# Mutating a minibinder against a tellurite resistance protein B-like target

The target is a putative tellurite resistance protein B-like protein from Celerinatantimonas, and the sequence shown may be a single domain of it. The binder is an 82-residue minibinder. All structures and binding effects described here are computed predictions, not measurements.

Target sequence: MLETLQQFIRDAFGSDEQQSQSPEEQLRLATAALLIQVSGADANESGEEQSVIYHQLSQLLSLTREESRALYIQAQKATEKSVSVYEFTHLVKELEYEKRYKMILALWQVAYADNNLDPHEEALIRKIADLVYLDHSDYIRAKLSAQPND

Starting binder: QSAAARERFFQNARRIAEEEFRYFLEKYDNFEEFEEAANKLLAIVLDVIKDEADSPEEFGQFRQAVLHMKDEARAEFLKKFQ

Computed backbone of the complex, before any changes:
């Protein structure tokens, strides 16, 4: 299972970066990849979505803006070679429940970023929530709570 | 928050709740499972909205709307067994 994620890390960093395979680095990459896949689900990626992704990476992973941008670039490479979210959910599902909830909340915040939530983004977030074993009630709480208040 | 922004938030929350009640009608065959899920949904929706409402009257109007949705879904669920 981790072999698939290790292959994505290798692809994202190139062969020279293969040695950077700590569980924390794998989790950071998986986190970023999931956010990118939600943002790209409707074929329109905006600068607004990218800015929200940087913010979410900074919050979820305690990264600086520059670290978030570097991680985003690495994860973007990984997502270009994957057609599925299964490879990225394996590490996320092992997190404490509260961290899994925060991940789903962040996905919704990305999906709301352009004020144009489409059914494909919604279906993808529901699928990810199932794969990380989030209760359906908390999936809905995150959906409600992530709505823009502006 | 402006009144317009709160109204959009409430309208979207009502839509989400209505969609989930419809989903529960398709998902559950057992009344107790349906009722438990519906009660959880109601509690979550009201908990989220409580922080956004500007007055007890605004919250109460929203609460009544969602309770009505729950009652309608419950009635439709019970029709499956007539």

The site lies toward the target's C-terminus. Its helical part offers hydrophobic I140 and L144 among polar H136 and S137 and basic R126, R141 and K143. A loop from Q147 to D150 continues the surface. Throughout, residues numbered above 100 belong to the target, and all others belong to the binder.

On helix 1 of the starting binder, F9 and N12 meet the target's loop, I16 rests against K143 and L144, E20 pairs with R126, and Y23 and F24 touch H136. On helix 2, I44 lies against S137 and R141, V45 and V48 cover L144, D47 pairs with R141, and E52 hydrogen-bonds to N149.

Each trial mutates the template, meaning the best design so far, and is judged against it. The starting binder is the first template.

## Trial 1: Y23R

The predicted effect of Y23R on target engagement is a large reduction. In the template, the tyrosine on helix 1 lies against the target's H136, whereas the variant cannot be placed on the target with confidence. Arginine replaces an aromatic ring with a flexible, positive side chain, which may be unwelcome near the target's R126.

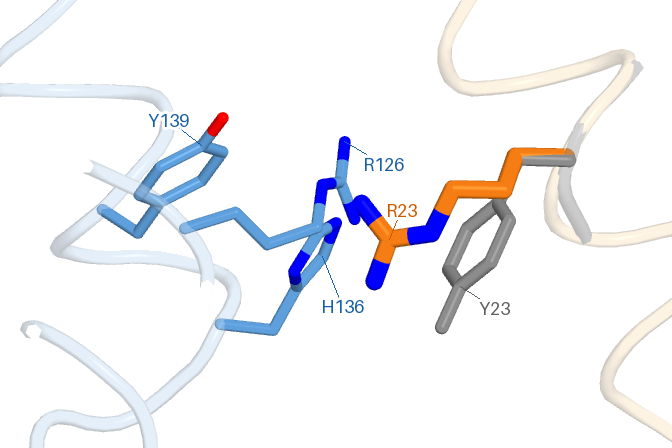
Y23R overlaid on the template's pose, with the old side chain in gray, the new one in orange, and target residues R126, H136 and Y139 in blue. The close-ups each come from a single predicted structure, whose polar contacts are dashed; a bond that most other predictions lack is treated as absent in the text.

## Trial 2: E20H+I44D+V48Y

E20H+I44D+V48Y probably impairs binding, and the predicted loss is large. No reliable pose emerges, so any explanation rests on the old contacts. E20H removes the charge that pairs with R126, I44D puts a carboxylate where a hydrocarbon meets S137 and R141, and V48Y brings a bulky ring to L144. Any of these could be responsible.

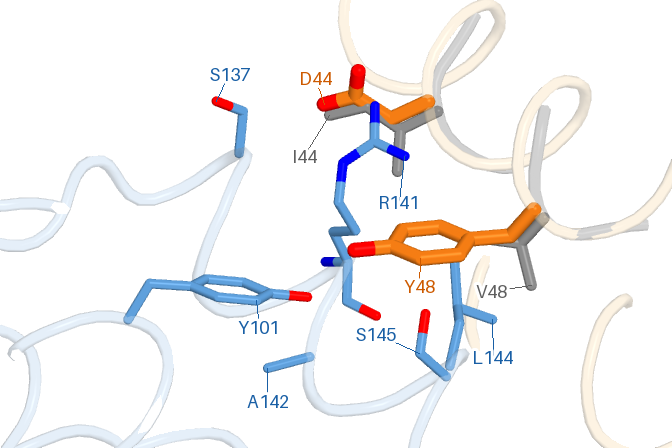
V48Y and I44D overlaid on the template's pose, with target residues including S137, R141 and L144.

## Trial 3: R8Q

With R8Q, predicted binding goes down. R8 on helix 1 only grazes the target's D150, and glutamine keeps no stable contact at all. The contact between Y23 and H136 also disappears. Even a glancing arginine may offer some attraction to an aspartate, which a neutral amide would largely give up.

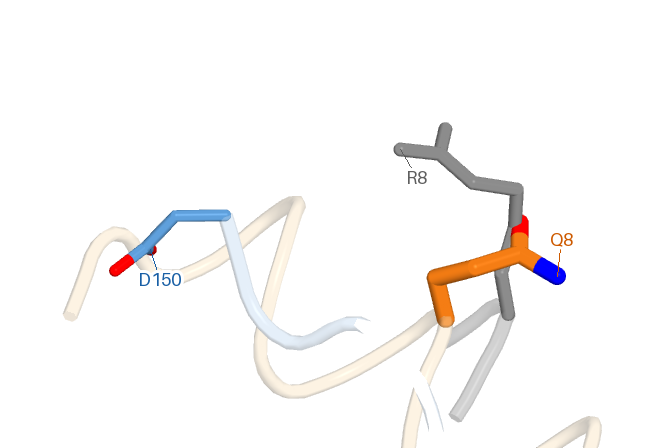
R8Q with target residue D150.

## Trial 4: E19Q

Computationally, the binder carrying E19Q binds less favorably than the template. E19 on helix 1 sits near the target's E122, so neutralizing it might be expected to relieve repulsion. However, the glutamine merely brushes K143, and both Y23 and F24 lose contact with H136. That lost packing may outweigh any electrostatic relief.

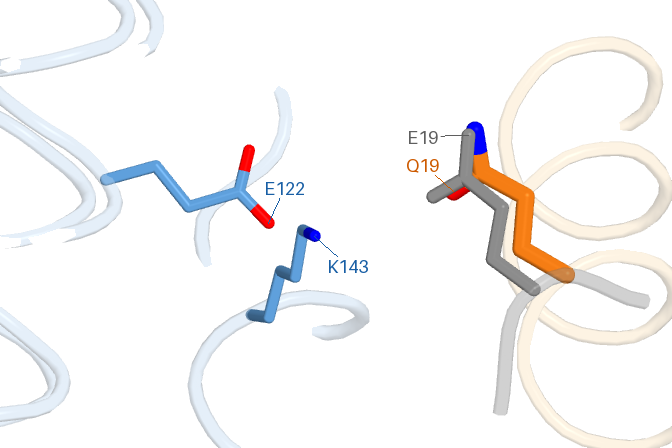
E19Q with target residues E122 and K143.

## Trial 5: E20Y+D47Q+E52Q

Predicted affinity for the E20Y+D47Q+E52Q variant falls sharply. In the template, E20 and D47 form salt bridges with R126 and R141, and E52 hydrogen-bonds to N149. The variant has no dependable bound arrangement. Taking acids away from a basic site is a plausible cause, although the individual mutations cannot be separated here.

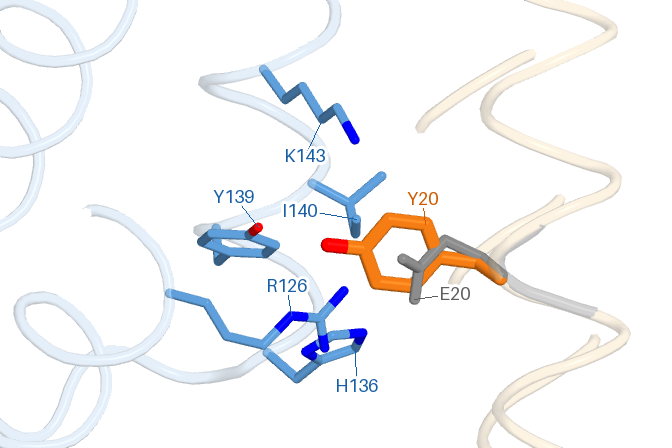
E20Y overlaid on the template's pose, with target residues including R126, H136 and I140.

## Trial 6: F9V+I44E+D47A

If the binder acquires F9V+I44E+D47A, the complex is expected to be far less stable. F9V removes the ring that lies on Q147 and N149, I44E puts a charge at a packing position, and D47A deletes the salt bridge to R141. The pose is uncertain, but a new acid at position 44 evidently does not make up for the combined changes.

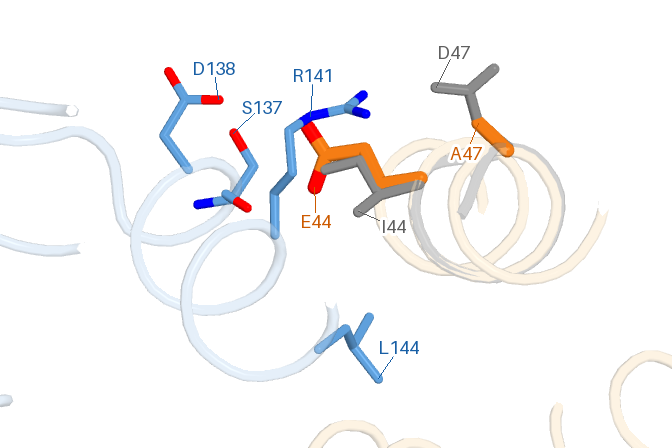
I44E and D47A overlaid on the template's pose, with target residues S137, D138, R141 and L144.

## Trial 7: I49A

The modelled effect of I49A on target engagement is an improvement, and this variant becomes the template. Neither isoleucine nor alanine at this helix 2 position makes a lasting contact with the target. Elsewhere, S2 gains a hydrogen bond to D150, while F9 and E52 lose their contacts with N149 and Y23 leaves H136.

These contacts do not readily explain the gain. A smaller side chain may let the binder's helices settle differently, changing the interface indirectly.

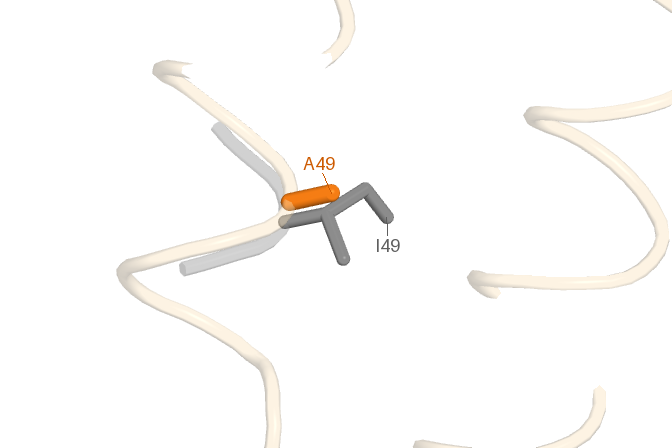
I49A, with no target residue near enough to be drawn.

## Trial 8: F9H+I16D+E19D

F9H+I16D+E19D probably weakens binding severely, according to a prediction that yields no trustworthy pose. All three mutations lie on helix 1. F9H makes the ring against Q147 more polar, I16D replaces the hydrocarbon against K143 and L144 with a charge, and E19D retains an acid near E122. Burying aspartate beside a leucine could be costly, though this trial does not isolate it.

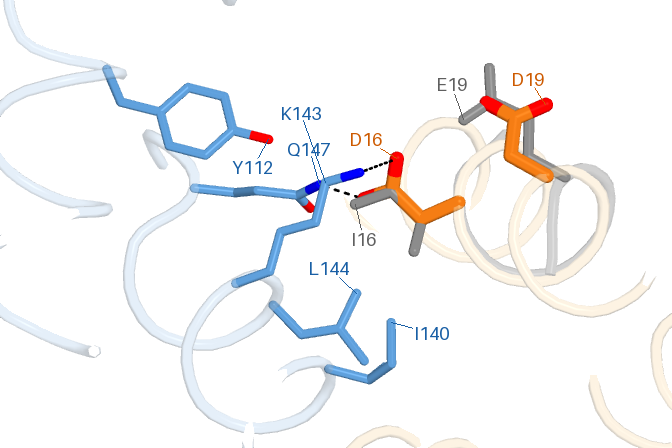
I16D and E19D with target residues including I140, K143 and L144.

## Trial 9: F10L

What F10L does to predicted binding is lower it. Position 10 on helix 1 has no persistent target contact with either side chain. N12 stops packing against Q147, while R15 no longer sits close to the like-charged K143. The effect seems indirect, and these opposing changes do not settle its cause.

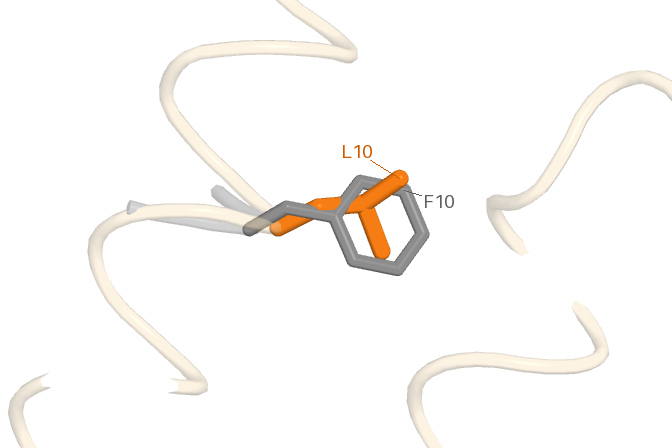
F10L, with no target residue close enough to appear.

## Trial 10: E20D

In the computed comparison, the binder carrying E20D binds much less favorably than the template. In this template, E20 hydrogen-bonds to H136 and lies against I140, whereas the variant's placement is unresolved. Aspartate keeps the charge but is one methylene shorter, suggesting that reach matters in this particular sequence background.

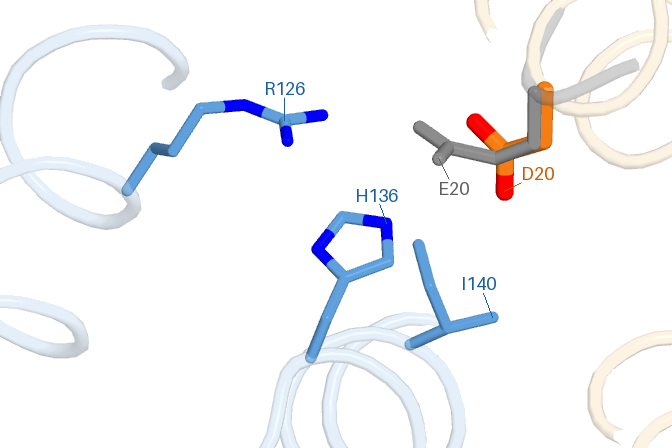
E20D overlaid on the template's pose, with target residues R126, H136 and I140.

## Trial 11: Q1Y

Predicted affinity for the Q1Y variant goes down. Glutamine at the binder's N-terminal tip only skims the target's N149, while tyrosine settles against it. The contacts do not explain the decline, and they show that added packing need not make a better design.

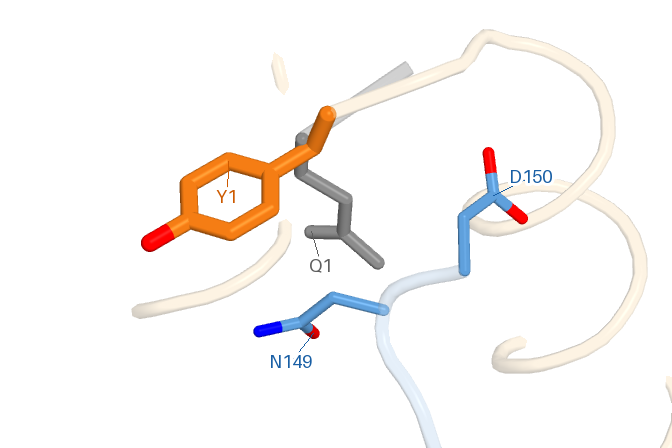
Q1Y with target residues N149 and D150.

## Trial 12: Q1N+E20D+V48R

With Q1N+E20D+V48R in the binder, the complex is predicted to be much less stable, and no convincing pose is found. Q1N shortens a side chain that hardly reaches N149, and V48R puts a long, charged group where valine meets L144. E20D alone already causes a large predicted loss in this template, so the cost of the other two remains unknown.

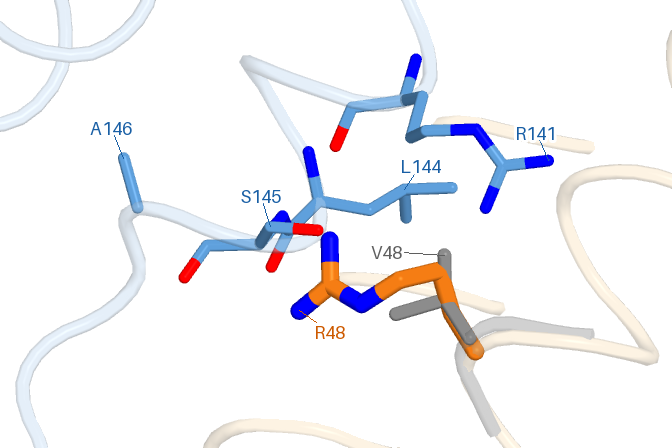
V48R overlaid on the template's pose, with target residues R141, L144, S145 and A146.

## Trial 13: I16Q

The computed effect of I16Q on target engagement is a steep reduction. Isoleucine on helix 1 fits against K143 and L144, and with glutamine the binder has no well-defined position. Leucine and the hydrocarbon stem of lysine offer a greasy surface, where an amide would probably shed water without finding replacement hydrogen bonds. The same reasoning fits the variant containing I16D in trial 8.

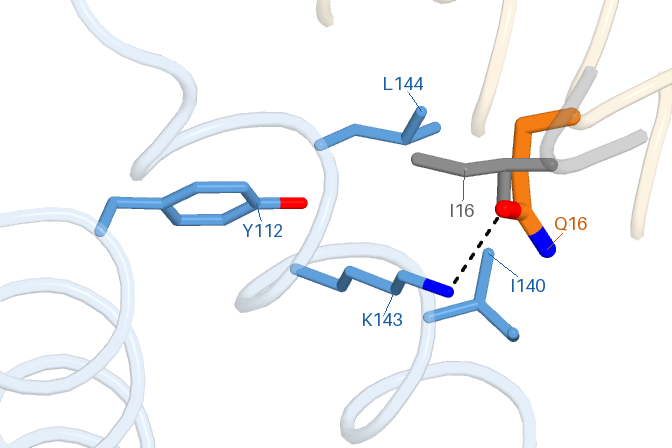
I16Q with target residues Y112, I140, K143 and L144.

## Trial 14: D47V

D47V probably impairs binding, by a wide margin in the prediction. Aspartate on helix 2 forms a salt bridge with the target's R141, while valine holds no consistent contact. This single mutation points to the charge pair as important, in keeping with the earlier combinations containing D47Q and D47A.

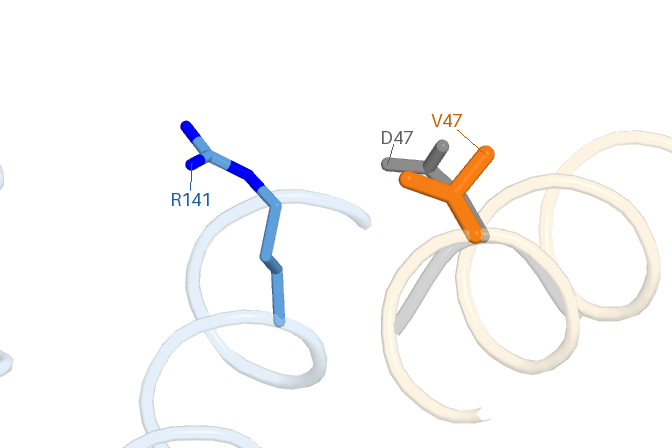
D47V with target residue R141.

## Trial 15: F9Y

Under F9Y, modelled binding drops. Tyrosine rests on the target's Q147 just as phenylalanine does, but the hydrogen bond from S2 to D150 is lost. The added hydroxyl may alter how the start of the binder meets the target's loop, although the ring's own contact offers no explanation.

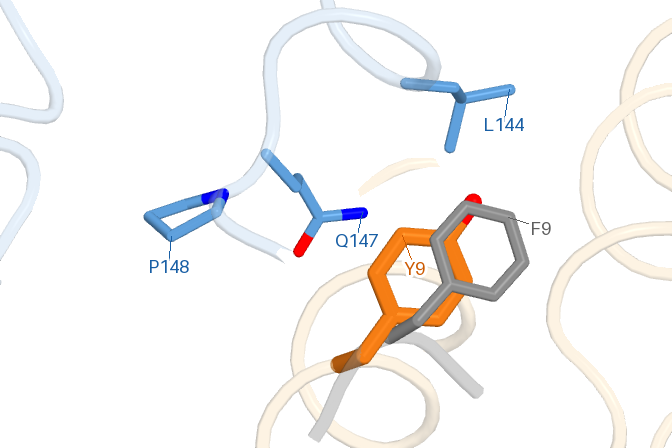
F9Y with target residues L144, Q147 and P148.

## Trial 16: A5V+E19N+V45S

Computationally, the binder carrying A5V+E19N+V45S binds far less well than the template. Position 5 shifts its contact from D150 to N149, N19 has no regular partner, and S45 scarcely reaches L144, which valine covers. The S2 bond to D150 and the N12 packing on Q147 also go.

Like charges no longer meet at E19 and E122 or at R15 and K143, yet this does not rescue the variant. Thinner hydrophobic cover on L144 is one possible cause among several.

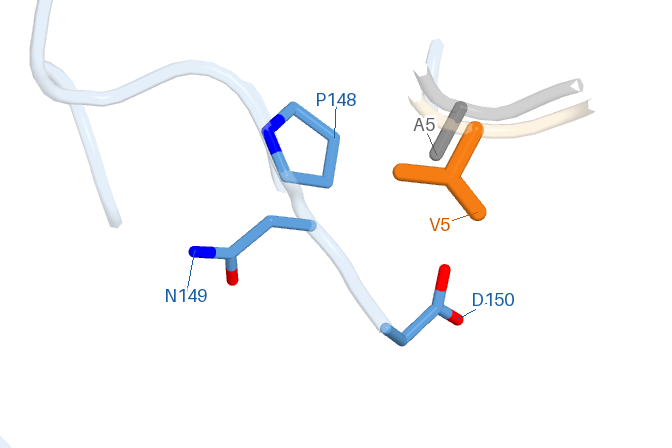
A5V with target residues P148, N149 and D150.

## Trial 17: F9W+F10L+I44V

Predicted affinity for the F9W+F10L+I44V variant goes up, and these mutations join I49A in the template. The larger ring of W9 spans both Q147 and N149, V44 keeps the contacts with S137 and R141, and L10 still has no stable target contact. E52 regains its hydrogen bond to N149, while S2 lets go of D150 and N12 of Q147.

Broader aromatic contact with the loop may help, but no single mutation can take the credit. F10L is unfavorable alone in trial 9, so its cost is either outweighed or altered by its companions.

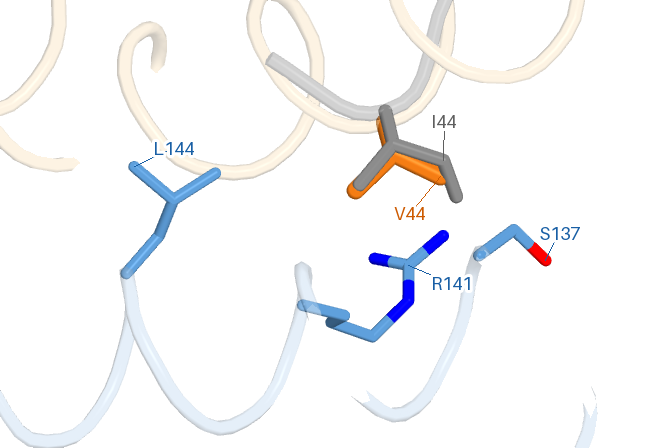
I44V with target residues S137, R141 and L144.

## Trial 18: E20D

Assuming the new template acquires E20D, the complex is expected to be about as stable as before, so the template keeps E20. Aspartate loses the salt bridge to R126 that glutamate makes in this background, but retains the hydrogen bond to H136 and the contact with I140. Both D20 and Y23 also gain packing against H136.

The same mutation causes a large predicted loss in trial 10. The three intervening mutations may allow a fit in which the shorter acid still reaches its partners.

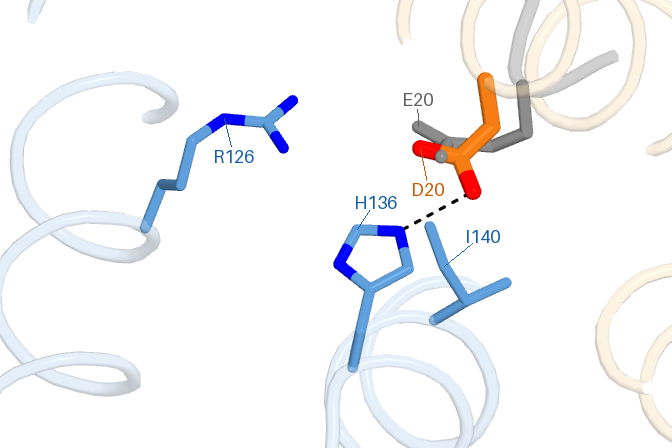
E20D with target residues R126, H136 and I140.

## The final design

The best design is the trial 17 variant, which carries F9W+F10L+I44V+I49A relative to the start. It is predicted to bind better than the starting binder, and its interface is modelled with confidence.

Final binder: QSAAARERWLQNARRIAEEEFRYFLEKYDNFEEFEEAANKLLAVVLDVAKDEADSPEEFGQFRQAVLHMKDEARAEFLKKFQ

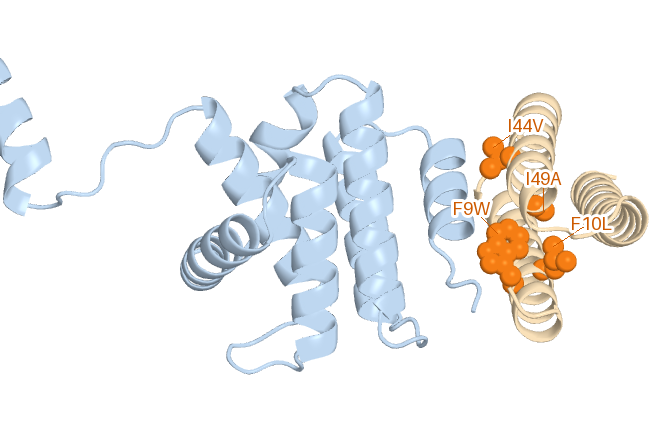
The whole final complex, with the target in pale blue, the binder in pale orange, and the side chains changed by F9W+F10L+I44V+I49A as orange spheres.

## What this target wants from a binder

The predictions favor a hydrophobic center over the target's I140 and L144, supplied by the binder's I16, L41, V45 and V48, with V44 alongside against S137 and R141. The case for a nonpolar side chain is clearest at position 16. Polar or charged replacements at 44, 45 and 48 also fare badly, but appear only in combinations.

Around that center, the predictions favor acids facing the target's arginines. D47 pairs with R141, and E20 engages R126, H136 and I140. Glutamate is the safer choice at position 20, since aspartate is tolerated in only one of two backgrounds. Near H136, the best design retains aromatic Y23 and F24. Along the target's loop, it uses W9 against Q147 and N149, with hydrogen bonds from E52 to N149 and from R8 to the backbone of D150.

The predictions argue against making position 16 polar, removing the acid at 47, placing arginine at 23, or using tyrosine at 1 or 9. Glutamine at 8 or 19 is also disfavored, even where it removes an apparent repulsion. Away from direct contact, they favor alanine over isoleucine at 49, so positions that do not touch the target deserve attention too.